# Residue changes in a nanobody directed against a Bacteroidota OmpA-like domain

The target was an OmpA-like domain-containing protein from Bacteroidota.

Target sequence: MKKIFLFSVSAAVLFFAACKQQQIVVNPGAVVSKDGTDDGLKNVKSEFEDASRTDEGIKFTLSSDVLFPTNSSYLTDKAKVELTKLAKLMKDDKSKKIRVDGHTDATGEEGYNVWLSDKRAASVKKYLEEAGVSGGRISTKGFGPSKPVADNKTADGRQKNRRVEVTILK

Starting nanobody, numbered sequentially along the chain: QVQLQESGGGLVQPGGSLRLSCAASGSISSGYAMGWYRQVPGKERELVATIDDDGDTDFADSARGRFTISRGNAKNTVYLQMNNLKPEDTAVYYCWSFNKDNRSSSTWGQGTQVTVSS

Computed backbone of the complex, before any changes:
């Protein structure tokens, strides 16, 4: 039975993670190693559901509202739970480096927002080092409001912009 | 609102050292975050180092281990000691301050040029 479902192939984003057993390749040019690359992304997605591949590696996002109190770079208890998960992934695969990028929304003064986002990224790095990840594997930068991913004119957009992006580099 | 004036920039060979000074026109001993940014022409300013009013410091990855930042409390001055300078440290260096109790605006100095070349 079965009905083949013809989704628009969003072939551009071509899948493959889920349909493991069938090795038919009539799709147009999807470039996916059958399980190896997906296994790396799969491990990251098991801890961070929004993880996806990018040209630089596997990227995911943590909400700054979860990681930090307002106007603070001190990590919350919830932040420490999330970062302990990341530390474990990094210790399980010591061949990878990560980049931690801090971002704010566009409210308030830009120089302050750059400063705050940089201190926040540094706090993440410090915690990962204390959890056993070599500091040479971790780079950090604060961008303040300069790289929005959503509309700063809406509350929902500002919440999405208040984030830390983590890239596990190729 | 304080005013900031940088000094101590100049030309130095790779591996050399410079000490930048930032003199504030008023008290920066309480409530102020202070720091140094730098800018290469055609690029955005980037944070180099910060120091809070409790003495807590932080650095960009490119500066960590080579630069130190300190306050001279008696003189309302912040210093950036730059050691083991590299050509990529060439930039205009700006002192920056922010009053944490009144977050209306930052204050910037005029900048001082640092050039690292053989």
């Amino acid at each position: 039975m079965k009905k083949i479902f013809l989704f628009s192939v969003s072939a551009a984003v071509l899948f493959f993670a889920a349909c493991k057993q069938q090795q038919i390749v009539v799709n147009p040019g999807a470039v996916v190693s059958k399980d190896g690359t997906d296994d790396g992304l799969k491990n990251v997605k098991s801890e961070f559901e929004d993880a996806s591949r990018t040209d630089e590696g596997i990227k995911f996002t943590l909400s700054s509202d979860v990681l930090f109190p307002t106007n603070s770079s001190y990590l919350t208890d919830k932040a420490k739970v999330e970062l302990t998960k990341l530390a474990k992934l990094m210790k399980d695969d010591k061949s990878k480096k990560i980049r931690v990028d801090g971002h704010t929304d566009a409210t308030g003064e830009e120089g302050y927002n750059v400063w705050l986002s940089d201190k926040r990224a540094a706090s993440v790095k410090k915690y990962l080092e204390e959890a056993g990840v070599s500091g040479g594997r971790i780079s950090t930068k604060g961008f303040g409001p300069s790289k929005p991913v959503a509309d700063n004119k809406t509350a929902d957009g500002r919440q999405k912009n208040r984030r830390v992006e983590v890239t596990i580099l190729k | 609102q304080v005013q900031l004036q940088e000094s101590g920039g100049g030309l130095v060979q790779p591996g050399g050292s410079l000490r930048l000074s930032c003199a504030a026109s008023g008290s920066i001993s309480s409530g102020y975050a202070m720091g140094w940014y730098r800018q290469v022409p055609g690029k955005e300013r980037e944070l180099v180092a910060t120091i809070d009013d409790d003495g807590d410091t932080d650095f960009a990855d490119s500066a960590r281990g080579r630069f130190t930042i300190s306050r001279g409390n008696a003189k309302n001055t912040v210093y950036l000691q730059m050691n083991n300078l590299k050509p990529e440290d060439t930039a205009v260096y700006y002192c920056w301050s922010f009053n944490k109790d009144n977050r209306s605006s930052s204050t910037w100095g005029q900048g001082t040029q640092v050039t690292v070349s053989s």

All structures and binding outcomes described here were computed, and none was measured.

## 1. F98W

F98W enlarged an aromatic residue in the binder's CDR3. The starting design could not be placed reliably on the target, so F98 had no assignable contacts. When the change was introduced, predicted affinity fell. The variant also lacked a dependable pose, leaving the decline unexplained, and the starting design remained the parent.

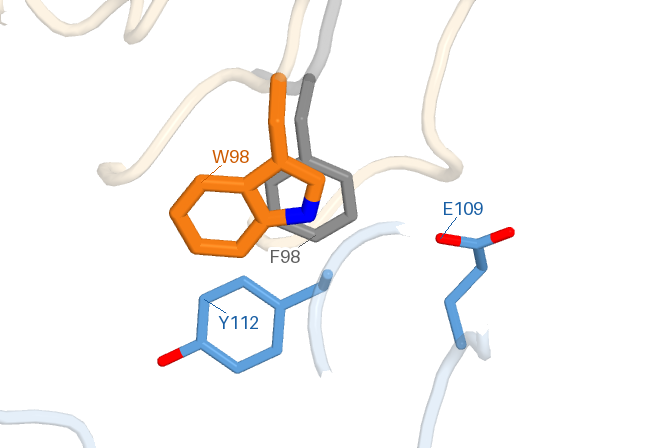
F98W is shown with the old side chain in gray, the new one in orange, and target E109 and Y112 in blue. Throughout, dashed lines are the polar contacts of just the one model drawn; a bond that most other predictions lack is treated as absent in the text.

## 2. A33I

A33I replaced a CDR1 alanine whose contacts were likewise undefined. The result was a predicted improvement in binding. The binder now adopted a credible pose, with I33 resting against target W115, probably because isoleucine offered the indole ring more nonpolar surface than a methyl group could. This design became the parent.

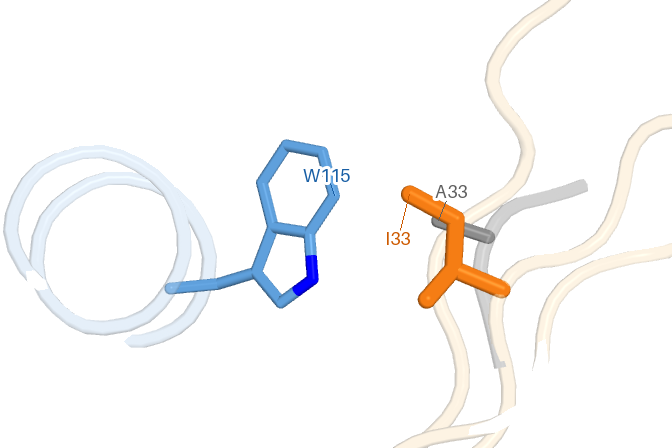
A33I is shown beside target W115.

## 3. F98P

F98P put proline in place of the CDR3 ring that now lay against target Y112. The binder ended up binding worse in the model, and its position on the target became uncertain. Proline removed the aromatic surface and restricted the backbone, either of which may have unsettled the interface. F98 was retained.

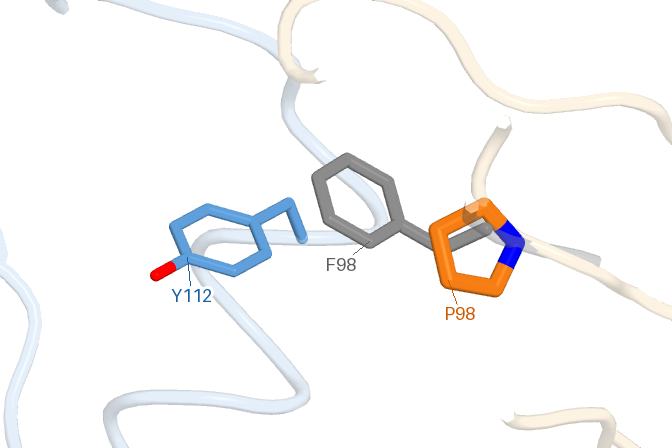
F98P is superimposed on the parent's pose, with target Y112.

## 4. T50V

In CDR2, T50 lay against target W115, and T50V exchanged its hydroxyl for a methyl group. The variant was predicted to be less able to bind, and no reliable pose emerged. Since the two side chains are similar in size and shape, the hydroxyl itself probably mattered. The change was discarded.

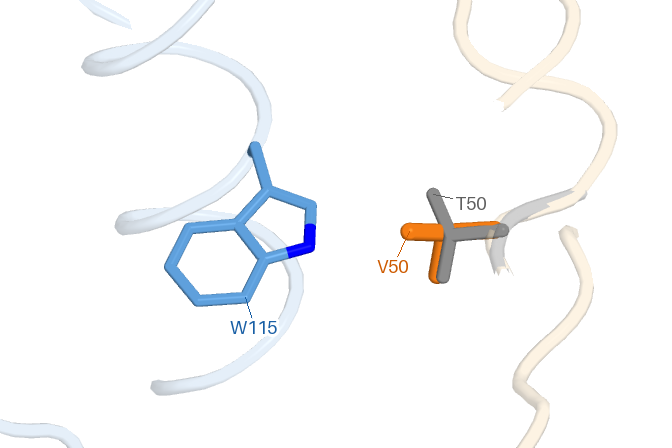
T50V is overlaid on the parent's pose beside target W115.

## 5. D52E

D52E lengthened an acidic CDR2 residue that had made no consistent contact with the target. Computed binding after the change was improved. E52 packed against target W115 and formed a salt bridge with target K119, suggesting that the extra methylene brought both within reach.

Elsewhere, binder I33 and W96 gained contact with target Y112, and binder T50 formed a hydrogen bond to target W115. The salt bridge from binder D58 to target K119 disappeared, as did the hydrogen bond from binder S106 to target E109. The benefit may therefore have reflected this wider adjustment too. D52E was carried forward.

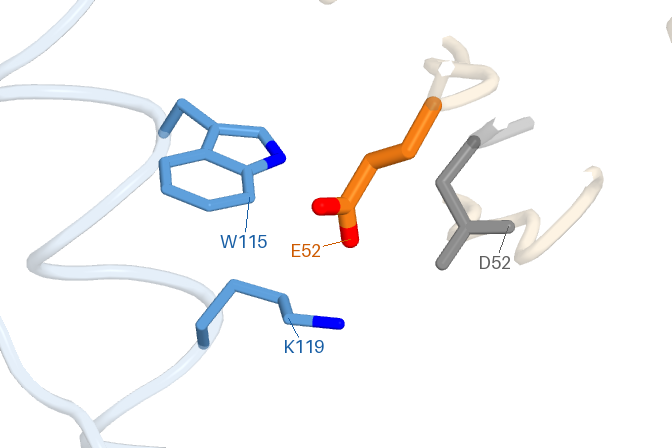
D52E is shown with target W115 and K119.

## 6. D58L

D58L substituted leucine for a CDR2 aspartate that touched target K119 and sat near the similarly charged target D118. Its predicted effect was to strengthen binding. L58 packed against both residues, so the change probably relieved repulsion while supplying a nonpolar surface for their hydrocarbon portions. This design became the parent.

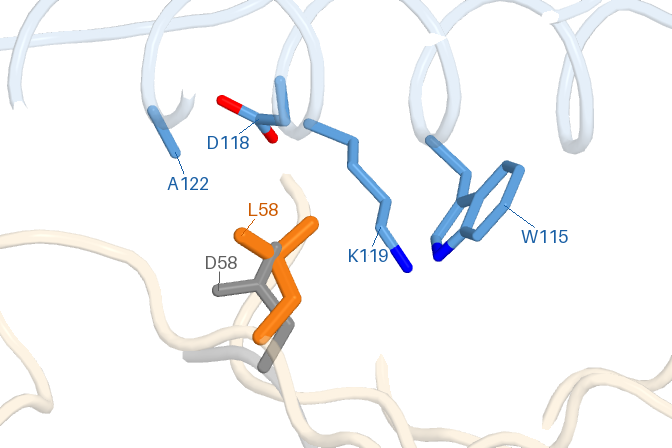
D58L is shown among target W115, D118, K119 and A122.

## 7. L58N

L58N placed a neutral, polar amide where the CDR2 leucine had contacted target D118 and K119. With this change in the binder, modelled affinity fell. N58 formed a hydrogen bond to D118 and still touched K119, but the bond apparently did not repay the lost packing and the cost of removing water from the amide. Leucine was kept.

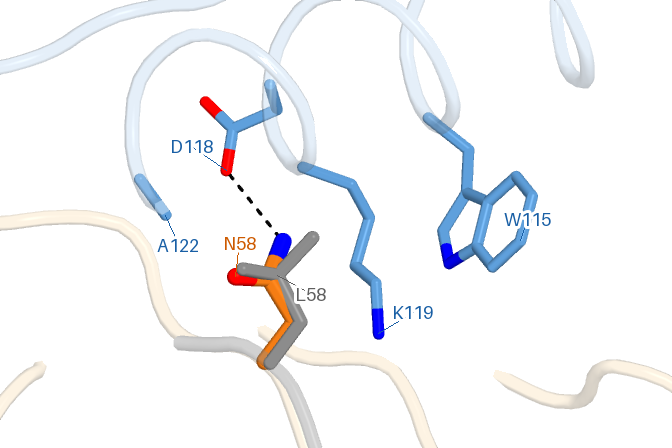
L58N is shown with target W115, D118, K119 and A122.

## 8. D101K

D101K reversed the charge of a CDR3 residue with no persistent partner on the target. The computed result was essentially no change in binding. K101 found no stable partner either, consistent with a position where charge had little bearing on the interface. The parent was retained.

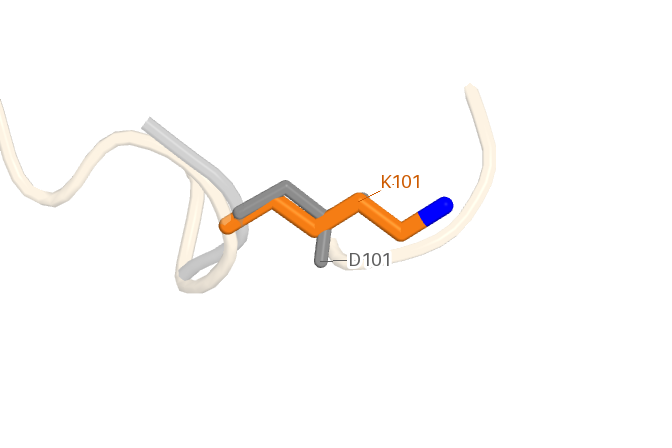
D101K is shown with no target residue near enough to be drawn.

## 9. S105Q

S105Q introduced a longer polar side chain at a CDR3 position that only grazed target E109. The binder ended up with better predicted binding. Q105 made similarly marginal contact with E109, and a hydrogen bond between binder E44 and target S146 was lost. These contacts did not explain the gain, but the design became the parent.

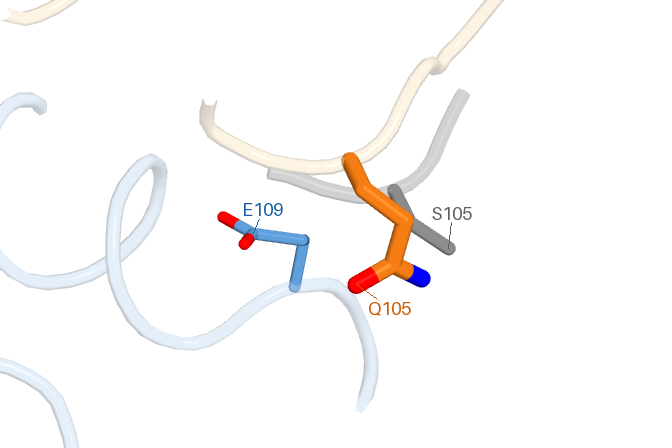
S105Q is shown beside target E109.

## 10. L58V

L58V shortened the CDR2 side chain that spanned target D118 and K119 while keeping it nonpolar. The variant was expected to be less able to bind. V58 kept only the K119 contact, which suggested that this position needed reach as well as hydrophobicity. The change was not adopted.

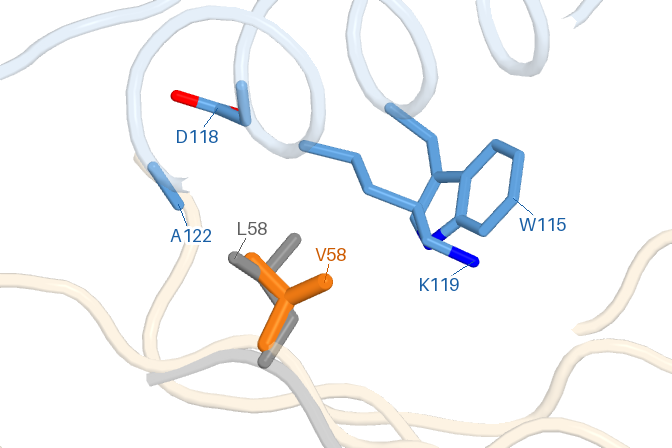
L58V is shown alongside target W115, D118, K119 and A122.

## 11. S104A

S104A removed the hydroxyl from a CDR3 serine that brushed target E109. Predicted binding afterwards was about the same. A104 touched E109 just as lightly, so the hydroxyl appeared to contribute little. The parent stayed in place.

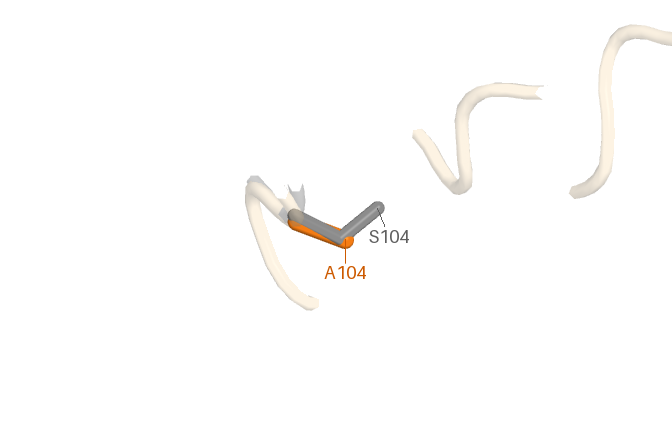
S104A is shown without target residues, none being close enough to draw.

## 12. I33V

I33V trimmed one carbon from the CDR1 residue lying against target Y112 and W115. Its effect in the model was to reduce binding. V33 still met W115 but no longer reached Y112. Together with the earlier alanine comparison, this implied that isoleucine's greater bulk suited the two target rings, and I33 was kept.

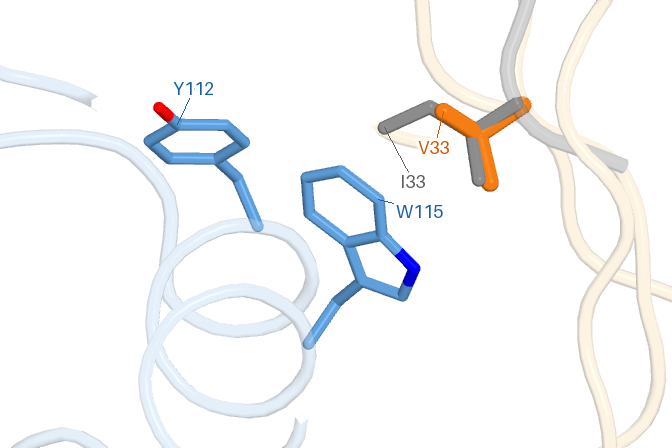
I33V is shown with target Y112 and W115.

## 13. F98T

F98T put a small polar residue in place of the CDR3 phenylalanine, which now contacted target E109 and Y112. When threonine was introduced, predicted affinity dropped. T98 scarcely reached Y112, and binder I33 also lost its contact with that tyrosine. The phenyl ring may thus have supported neighbouring packing in addition to its own. The parent was unchanged.

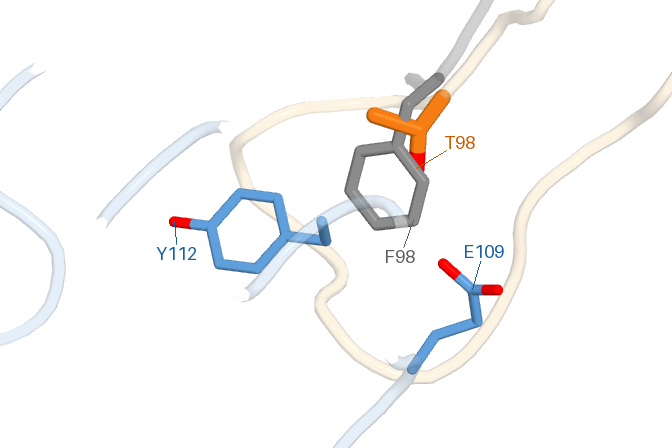
F98T is shown with target E109 and Y112.

## 14. S104P

S104P constrained the CDR3 backbone where serine had made glancing contact with target E109. The predicted result was no appreciable change in binding. P104 had no lasting target contact, while binder D61 gained packing against target T140. Position 104 seemed tolerant because it was peripheral, and the change was not carried forward.

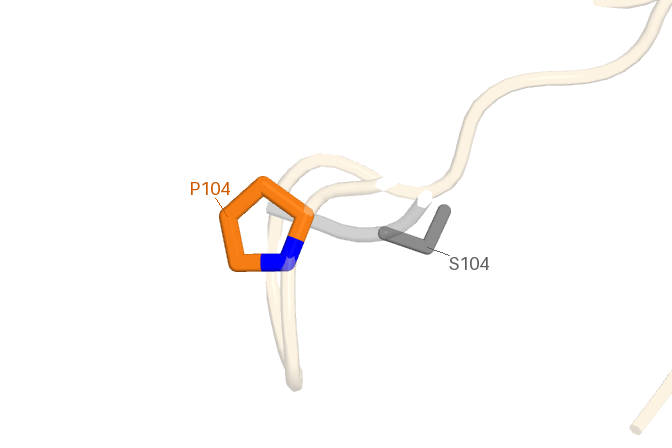
S104P is shown with no target residue within drawing distance.

## 15. L58D

L58D restored the original aspartate at the CDR2 position where leucine lay against target D118 and K119. The binder ended up binding far worse in the prediction. D58 still touched K119 but again brought a negative charge close to D118. In the binder's framework, L47 lost contact with target D118, and D61 lost its salt bridge with target K125. Local repulsion had probably disturbed the adjoining interface, and the change was rejected.

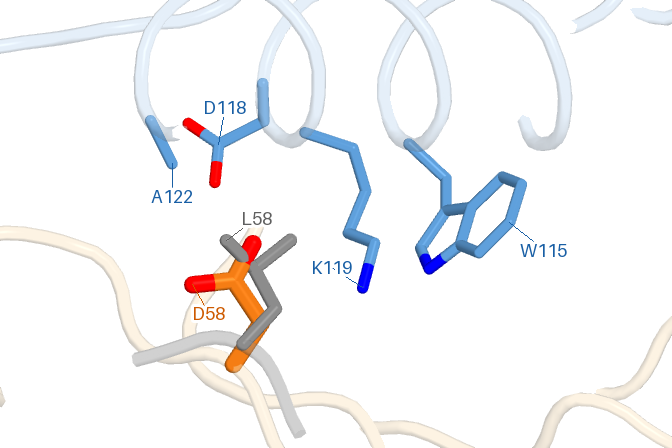
L58D is shown among target W115, D118, K119 and A122.

## The resulting design and the target's preferences

The best design combined A33I, D52E, D58L and S105Q. It had a confidently modelled interface and was predicted to bind far better than the starting nanobody.

Final sequence: QVQLQESGGGLVQPGGSLRLSCAASGSISSGYIMGWYRQVPGKERELVATIEDDGDTLFADSARGRFTISRGNAKNTVYLQMNNLKPEDTAVYYCWSFNKDNRSQSTWGQGTQVTVSS

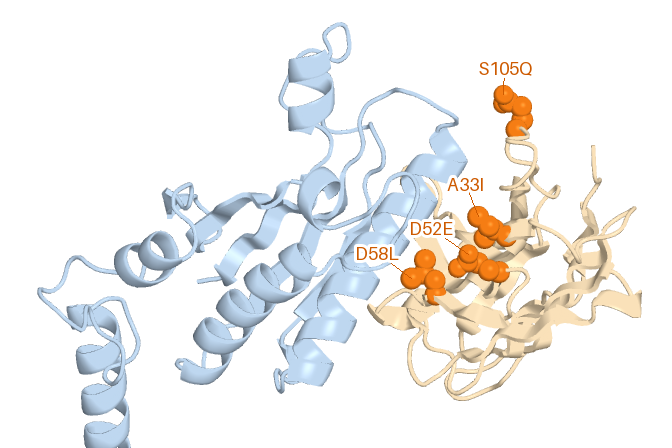
The whole complex is shown with the target in pale blue, the binder in pale orange, and side chains that differ from the start as orange spheres.

The predictions favored nonpolar packing around Y112 and W115 on a target helix. Binder I33 spanned both rings, F98 met target E109 and Y112, and W96 covered target G111 and W115. Isoleucine was preferred to the smaller alanine and valine at position 33, and phenylalanine to proline and threonine at position 98. Tryptophan also fared worse at 98, although it was tried only before a reliable pose existed. Further along the helix, target D118 was best met by leucine at binder position 58, alongside framework L47.

Polar contacts surrounded this core. The predictions favored threonine at binder position 50, hydrogen bonded to target W115, and glutamate at 52, long enough to pair with target K119. Binder D56 also paired with K119, D61 engaged target K125 and the backbone of target T140, and S106 hydrogen bonded to target E109. Binder R64 sat near the like charge of target K125. None of these last four binder positions was varied, nor were L47 and W96.

Glutamine was favored at binder position 105 for unclear reasons, while 101 and 104 tolerated the changes tried. The predictions argued against shrinking the side chains at 33, 58 or 98, removing the hydroxyl at 50 and, most strongly, placing a negative charge at 58 beside target D118.